An exposed strand lined with acidic side chains poses an awkward chemical problem. A binder has to satisfy its backbone hydrogen bonds, accommodate its negative charge and find enough nonpolar surface to bury. The target here, a cupin domain-containing protein from Eubacteriales, presented such a strand beside a loop bearing a phenylalanine.

Target sequence: MKADLVDNYLLSNIFQKLPDASEFECEEDLLTKGPLRISRILSRGQTSQVYEQEEDEWVMLLVGEAEIAFPDEHGHSIALRSGDFIFLQAGRRHQVTRTSDPCLWLCVFFAADSE

Starting sequence of the 72-residue minibinder: GVTLRYELTRTVDEDGEVHYELKYRLTTPLGNTVTQRVRAPGVSEDRFLRNAEEVIRRTARELLEAEEEAAR

Modelled complex:
Amino acid sequence: MKADLVDNYLLSNIFQKLPDASEFECEEDLLTKGPLRISRILSRGQTSQVYEQEEDEWVMLLVGEAEIAFPDEHGHSIALRSGDFIFLQAGRRHQVTRTSDPCLWLCVFFAADSE
Amino acid sequence: GVTLRYELTRTVDEDGEVHYELKYRLTTPLGNTVTQRVRAPGVSEDRFLRNAEEVIRRTARELLEAEEEAAR
């Protein structure tokens, strides 16, 4: 029997069993179903490279603070705190330029509109 | 045992800084899986891989223990 996140009828808690590898930013898939992927990311002060992804992403910051920059938009950046969420359209380049320690994200990736 | 599949990505940014990402998937004998990605900018490949191996081994142990508990 596979651990099937798609049919997860067992109770889980996004704040529990967080990875303890402090030197890594860790992303764990919570659900994968077709083009839908839900993950959590635990950051601890890490920043990121510039991402340009094929999927649409809805992301919420659950714990901590972060900043996201949009290099193609005149250096526009946003600050996020717990409870903030944003939609990152497929192809929209973005970079995480600051995270608190800890910084816990809930990410939802899904297929971009083909049109 | 546990089956491990992984993909290591090495990216060099515009400033010449190396970024490593290891995407891995562990599968137990009963077919239970976990997929994770670990990232650490600014470290050597050797340090990244050694630290990643420790995380993978710990994750595999925890996955097998959870599987055994669920089977009771």

The binder's third strand paired with target E25, E27 and D29, while that strand and the binder's helix together surrounded target F24. All structures and outcomes were computed, so every statement about binding is a prediction rather than a measurement.

## Variant 1: R25A and L30A

Binder R25, on the second strand, had no stable target contact, and L30, in a loop, only grazed target M1. The predicted binding outlook for R25A with L30A was negative. Neither alanine engaged the target, and the contacts offered little explanation. The starting sequence remained the working design.

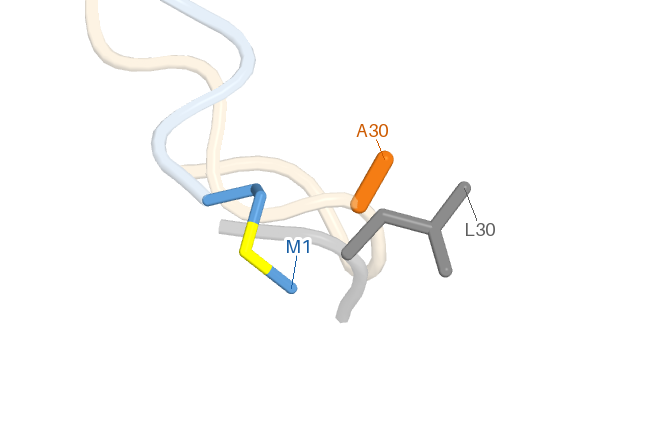
L30A is shown near target M1, with the old side chain gray, the new one orange and the target's residues blue. The close-ups each come from a single predicted structure, whose polar contacts are dashed; the text follows the consensus of the predictions, so the two can differ.

## Variant 2: T35D and Q36N

On the binder's third strand, T35 made a backbone hydrogen bond with target D29, and Q36 rested against target E28. For this variant, the modelled interface bound far worse. Both contacts survived, but D35 put a negative charge beside D29. Repulsion was a plausible cause, although shortening residue 36 may have contributed.

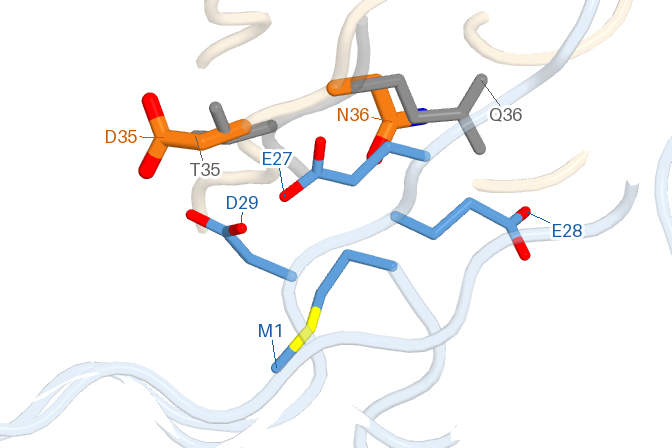
T35D and Q36N are shown with target E27, E28 and D29.

## Variant 3: Q36K and R37Y

Binder Q36 touched target E28. Binder R37 paired with the backbone of target E27 and formed a salt bridge to D29, despite lying near the target's own R37. The binder bearing Q36K and R37Y was predicted to underperform the working design by a wide margin. It could not be placed reliably, so any cost of removing the salt bridge remained an inference.

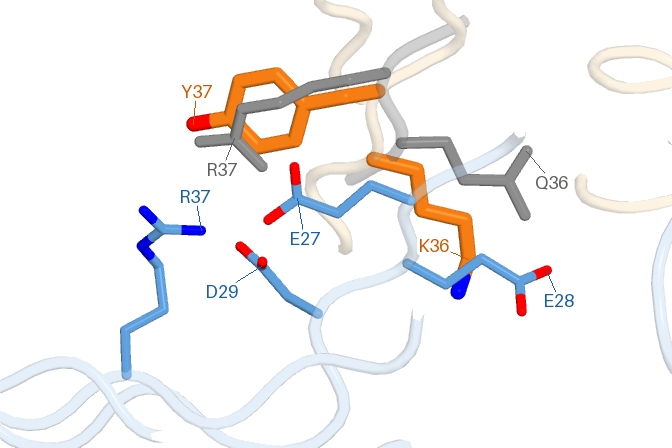
Q36K and R37Y are shown with target E27, E28, D29 and R37.

## Variant 4: D46E and N51V

In the binder's helix, D46 had no lasting target contact, whereas N51 hydrogen-bonded to target E23 and lay against F24. The computed verdict on D46E with N51V was much weaker binding. No dependable pose emerged. Valine lacks asparagine's hydrogen-bonding amide, which made N51V the likelier culprit.

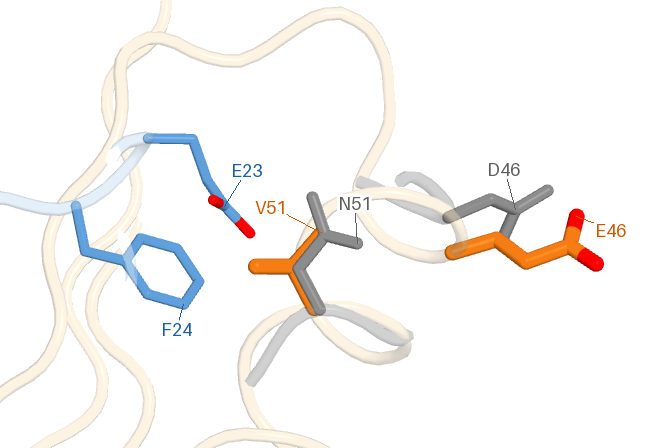
N51V and D46E are laid onto the earlier design's pose, beside target E23 and F24.

## Variant 5: L30I and N51W

Binder L30, which brushed target M1, became isoleucine, and N51, beside target E23 and F24, became tryptophan. With these substitutions, predicted binding weakened sharply. W51 touched target D20, E23 and F24 but made no hydrogen bond to E23. Binder A52 and V55 left F24 as V43 reached it, suggesting that the bulky ring had disturbed the packing.

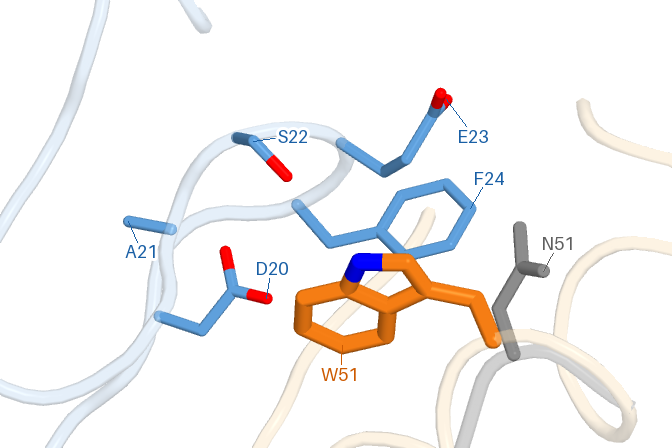
N51W is shown against the target loop from D20 to F24.

## Variant 6: L30F and R39K

Binder L30 skimmed target M1, while R39, on the third strand, paired with the backbone of target E25 and formed salt bridges to E25 and E27. The modelled outlook for L30F with R39K was strongly negative. The binder's placement became uncertain. Lysine kept the charge, so arginine's longer reach and forked tip may have mattered, though L30F could share the blame.

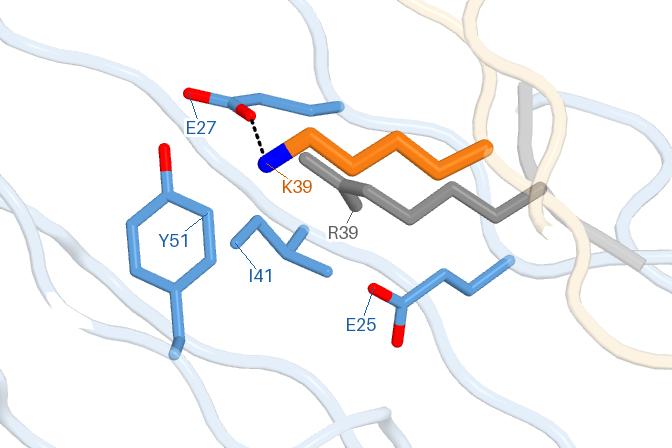
R39K is shown with target E25, E27, I41 and Y51.

## Variant 7: R37Y and R39Q

These substitutions replaced both third-strand arginines that formed salt bridges with target E25, E27 and D29. The resulting interface was predicted to bind far worse, and no reliable pose was found. Like variants 3 and 6, this suggested that the acidic strand favored arginine partners.

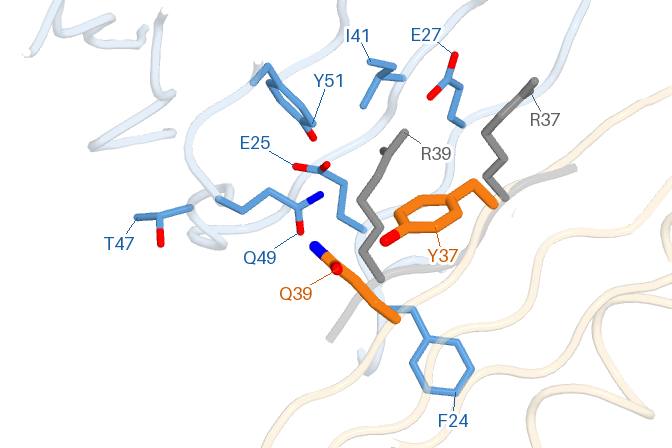
R37Y and R39Q are shown with target residues including F24, E25 and E27.

## Variant 8: L30A and R58Q

Binder L30 lightly touched target M1, and helix residue R58 formed a salt bridge with target D20. In the predictions, the binder bearing L30A and R58Q performed much like the working design, which was retained. The pose shifted, A30 had no stable contact and Q58 only grazed D20. That salt bridge appeared dispensable, perhaps because water competes well for exposed charges.

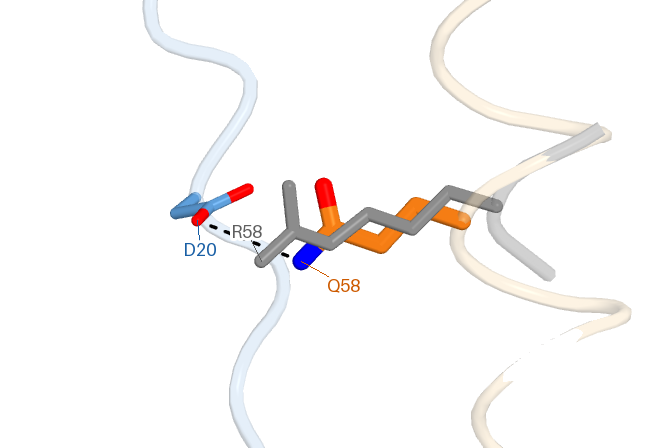
R58Q is shown beside target D20.

## Variant 9: G31A and V55I

Binder G31, on the third strand, had no persistent target contact, and helix residue V55 leaned on target F24. The verdict for G31A with V55I was that predicted binding worsened. A31 brushed target K2 and A3, and I55 still met F24, but binder A52 no longer did. The extra bulk may have crowded the ring, or losing glycine may have strained the backbone.

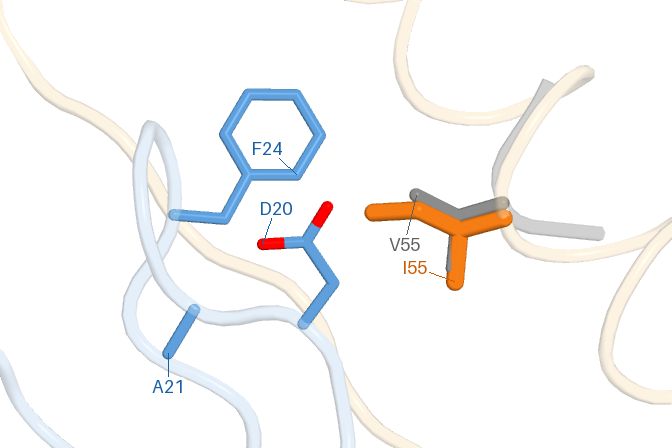
V55I is shown with target D20, A21 and F24.

## Variant 10: L30I and N51V

Binder L30, near target M1, changed together with N51, the hydrogen-bond partner of target E23. With L30I and N51V, computed binding fell steeply. The pose moved, and V51 kept contact with F24 but lost E23, while binder A52 left F24. Every replacement of N51 had fared badly, pointing to a preference for its small polar side chain, although none was tested alone.

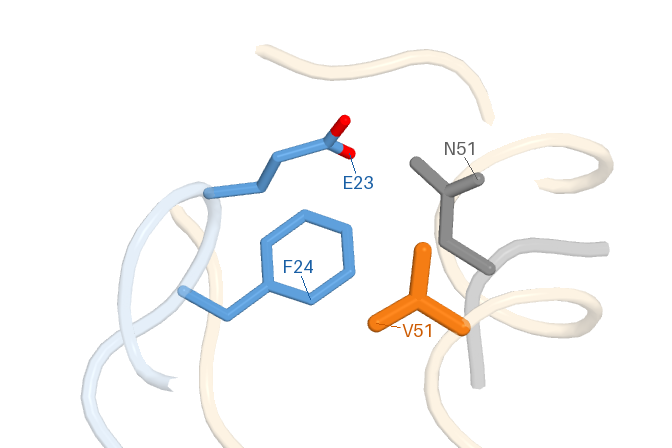
N51V is shown with target E23 and F24.

## Variant 11: V34I and F48L

Binder V34, on the third strand, just reached target E28, and helix residue F48 sat against target F24. The predicted outlook for V34I with F48L was very poor. I34 settled against E28, binder Q36 reached target C26 and L48 still touched F24, but binder A52 and V55 lost that ring. Disrupted packing around F24 may have outweighed the gains.

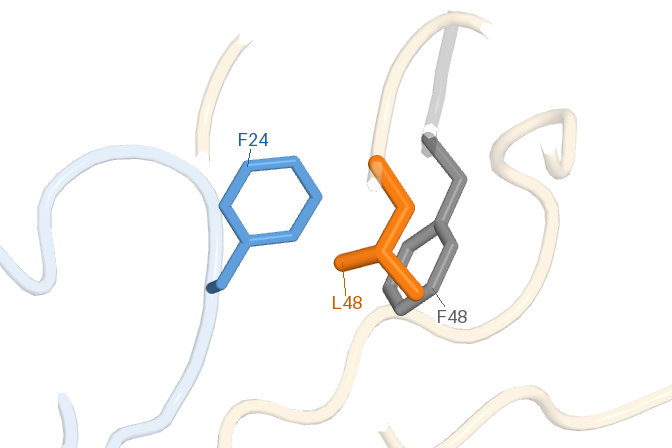
F48L is shown beside target F24.

## Variant 12: T35K and V38I

On the binder's third strand, T35 paired with target D29 and V38 contacted target F24. For this variant, the modelled interface bound worse. K35 preserved the backbone bond but gained no salt bridge, showing that neighboring opposite charges need not pair. I38 touched both F24 and C26, possibly adding bulk where there was little room.

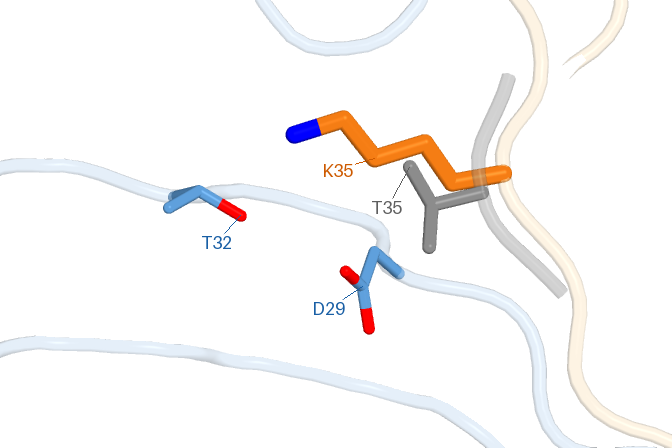
T35K is shown with target D29 and T32.

## Variant 13: V38A and V55N

Binder V38 and V55 met target F24 from the strand and helix respectively. The binder bearing V38A and V55N outperformed the working design in predicted binding and replaced it.

Both new residues still touched F24. Binder Q36 gained contact with target C26 and a hydrogen bond to E28, and binder L63 reached target L5. Meanwhile, binder F48 and A52 eased away from F24, and R58 lost its salt bridge. A smaller residue at 38 and a polar one at 55 may have let the strands settle together, but their effects could not be separated.

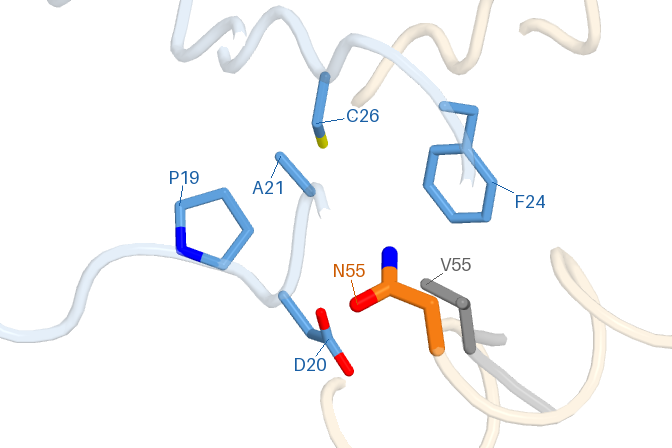
V55N is shown with target P19, D20, A21, F24 and C26.

## Variant 14: F48I and A66V

In the binder's helix, F48 now only grazed target F24, and A66 brushed target L5. The computed verdict on F48I with A66V was far weaker binding. I48 met F24, V66 met target Y9 and binder N55 bonded to the backbone of target D20. However, binder Q36, A38 and N51 lost their packing against C26, F24 and E23 respectively. The branched side chains may have repositioned the helix at the expense of central contacts.

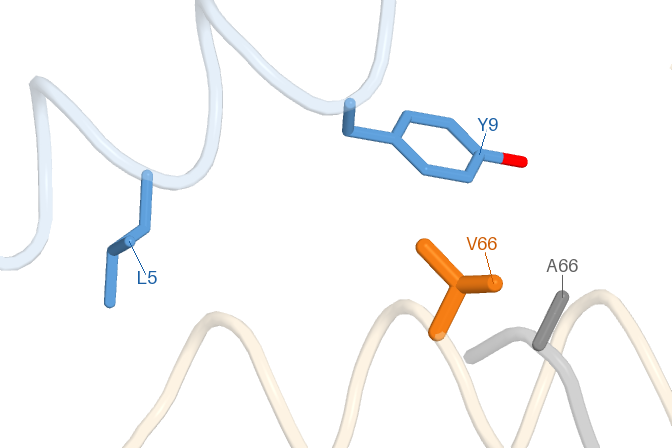
A66V is shown with target L5 and Y9.

## Variant 15: G42S and A66S

Binder G42, in a loop, had no stable target contact, while A66 lightly touched target L5. With G42S and A66S, predicted binding improved, and both were carried forward. S42 stayed unengaged, but S66 hydrogen-bonded to target K17. Binder T11 also bonded to target Q49 and V34 settled against target E28, while L63 left L5. The new polar contacts may have helped, as might a less flexible loop.

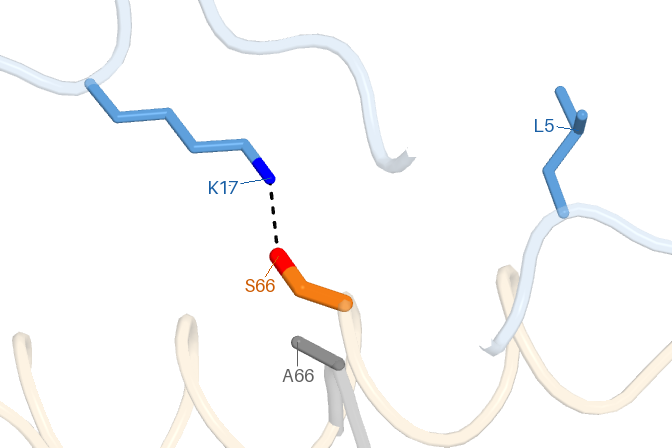
A66S is shown with target L5 and K17.

## Variant 16: N55V and S66A

Binder N55 now hydrogen-bonded to the backbone of target D20 and touched F24, while S66 bonded to target K17. Restoring valine and alanine gave a negative predicted binding outlook. V55 lay against D20 and F24, but both hydrogen bonds vanished, as did the one from binder Q36 to target E28. Nonpolar contact apparently did not compensate for those bonds.

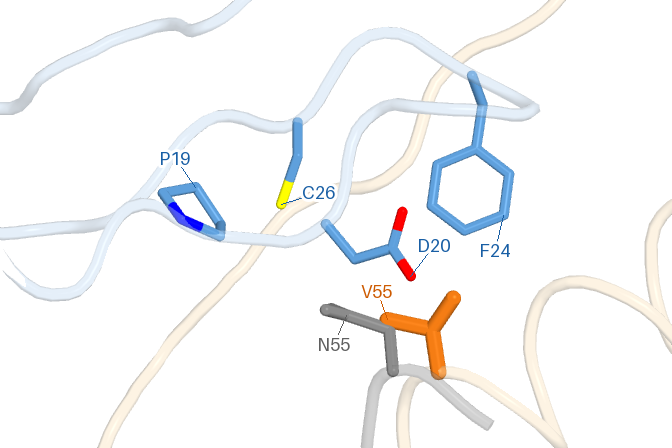
N55V is shown with target P19, D20, F24 and C26.

## Variant 17: Q36R and N55E

Binder Q36 touched target C26 and hydrogen-bonded to E28, and N55 bonded to the target's D20 backbone. This variant's interface was predicted to bind about the same, so it was not adopted. R36 formed a salt bridge with E28 but approached target R40, perhaps offsetting attraction with repulsion. E55 touched P19, D20 and F24 and kept the backbone bond, consistent with a polar preference there.

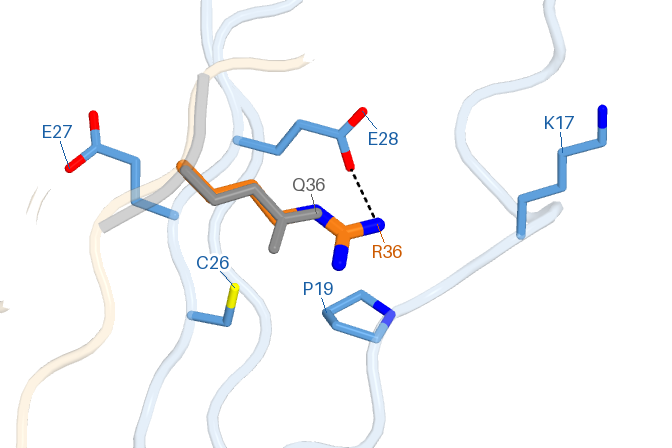
Q36R is shown with target residues including C26, E27 and E28.

## Variant 18: E62K and A70P

Toward the end of the binder's helix, E62 grazed target K17 and A70 grazed target L10. The binder bearing E62K and A70P roughly matched the working design in the predictions and was set aside. K62 skimmed target L18 and D20, and P70 had no lasting contact. Proline disrupts helices but probably cost little so near the terminus. Binder S66 lost its bond to K17, suggesting that bond was not essential.

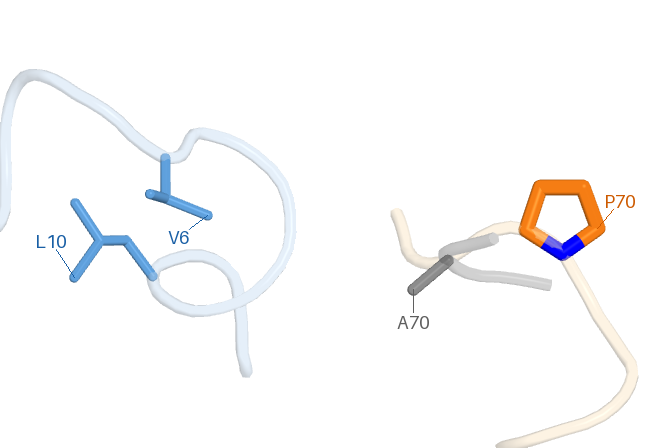
A70P is shown with target V6 and L10.

## Variant 19: E54R and E62N

In the binder's helix, E54 had no stable target contact and E62 only brushed target K17. The verdict on E54R with E62N was improved predicted binding, and both were kept. N62 rested against K17, binder N55 and R58 reached target P19, and binder E69 formed a salt bridge with K17. R54 remained unengaged, although making the helix less negative may have eased its approach to an acidic target.

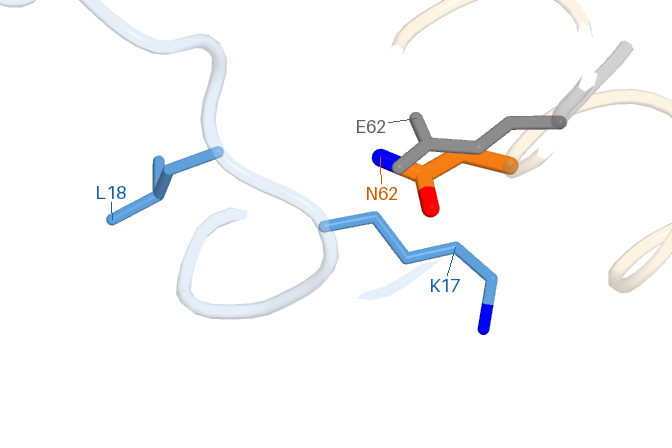
E62N is shown with target K17 and L18.

## The resulting design

Variant 19 was the best design overall, with predicted binding far better than at the start and a confidently modelled interface. It carried V38A, G42S, E54R, V55N, E62N and A66S.

Final sequence: GVTLRYELTRTVDEDGEVHYELKYRLTTPLGNTVTQRARAPSVSEDRFLRNAERNIRRTARNLLESEEEAAR

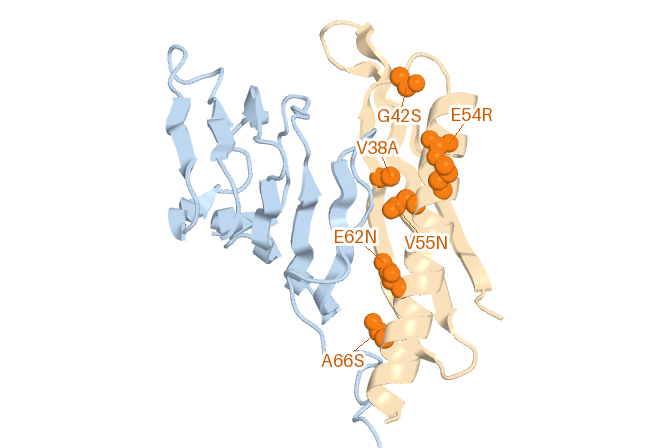
The final complex is shown with the target pale blue, the binder pale orange and the side chains that differ from the start as orange spheres.

## What this target wanted

Because substitutions came in pairs, preferences at single positions remained inferences. The predictions favored a strand whose residues 35, 37 and 39 paired with the backbone of target D29, E27 and E25, with arginines at 37 and 39 supplying salt bridges. Threonine suited binder position 35, while glutamine at 36 reached target E28, and arginine appeared tolerable in its place.

Around target F24, they favored small alanines at binder positions 38 and 40, a retained F48, asparagine at 51 and a polar residue at 55 able to bond to the D20 backbone. Farther along, they favored a less acidic helix lying against target K17 through D20, with R58, N62 and E69 making the contacts.

The changes to avoid, by these predictions, were replacing binder R37 or R39, placing a charge at 35, making 51 hydrophobic, exchanging F48 for an aliphatic residue and adding nonpolar bulk at 38 or 55.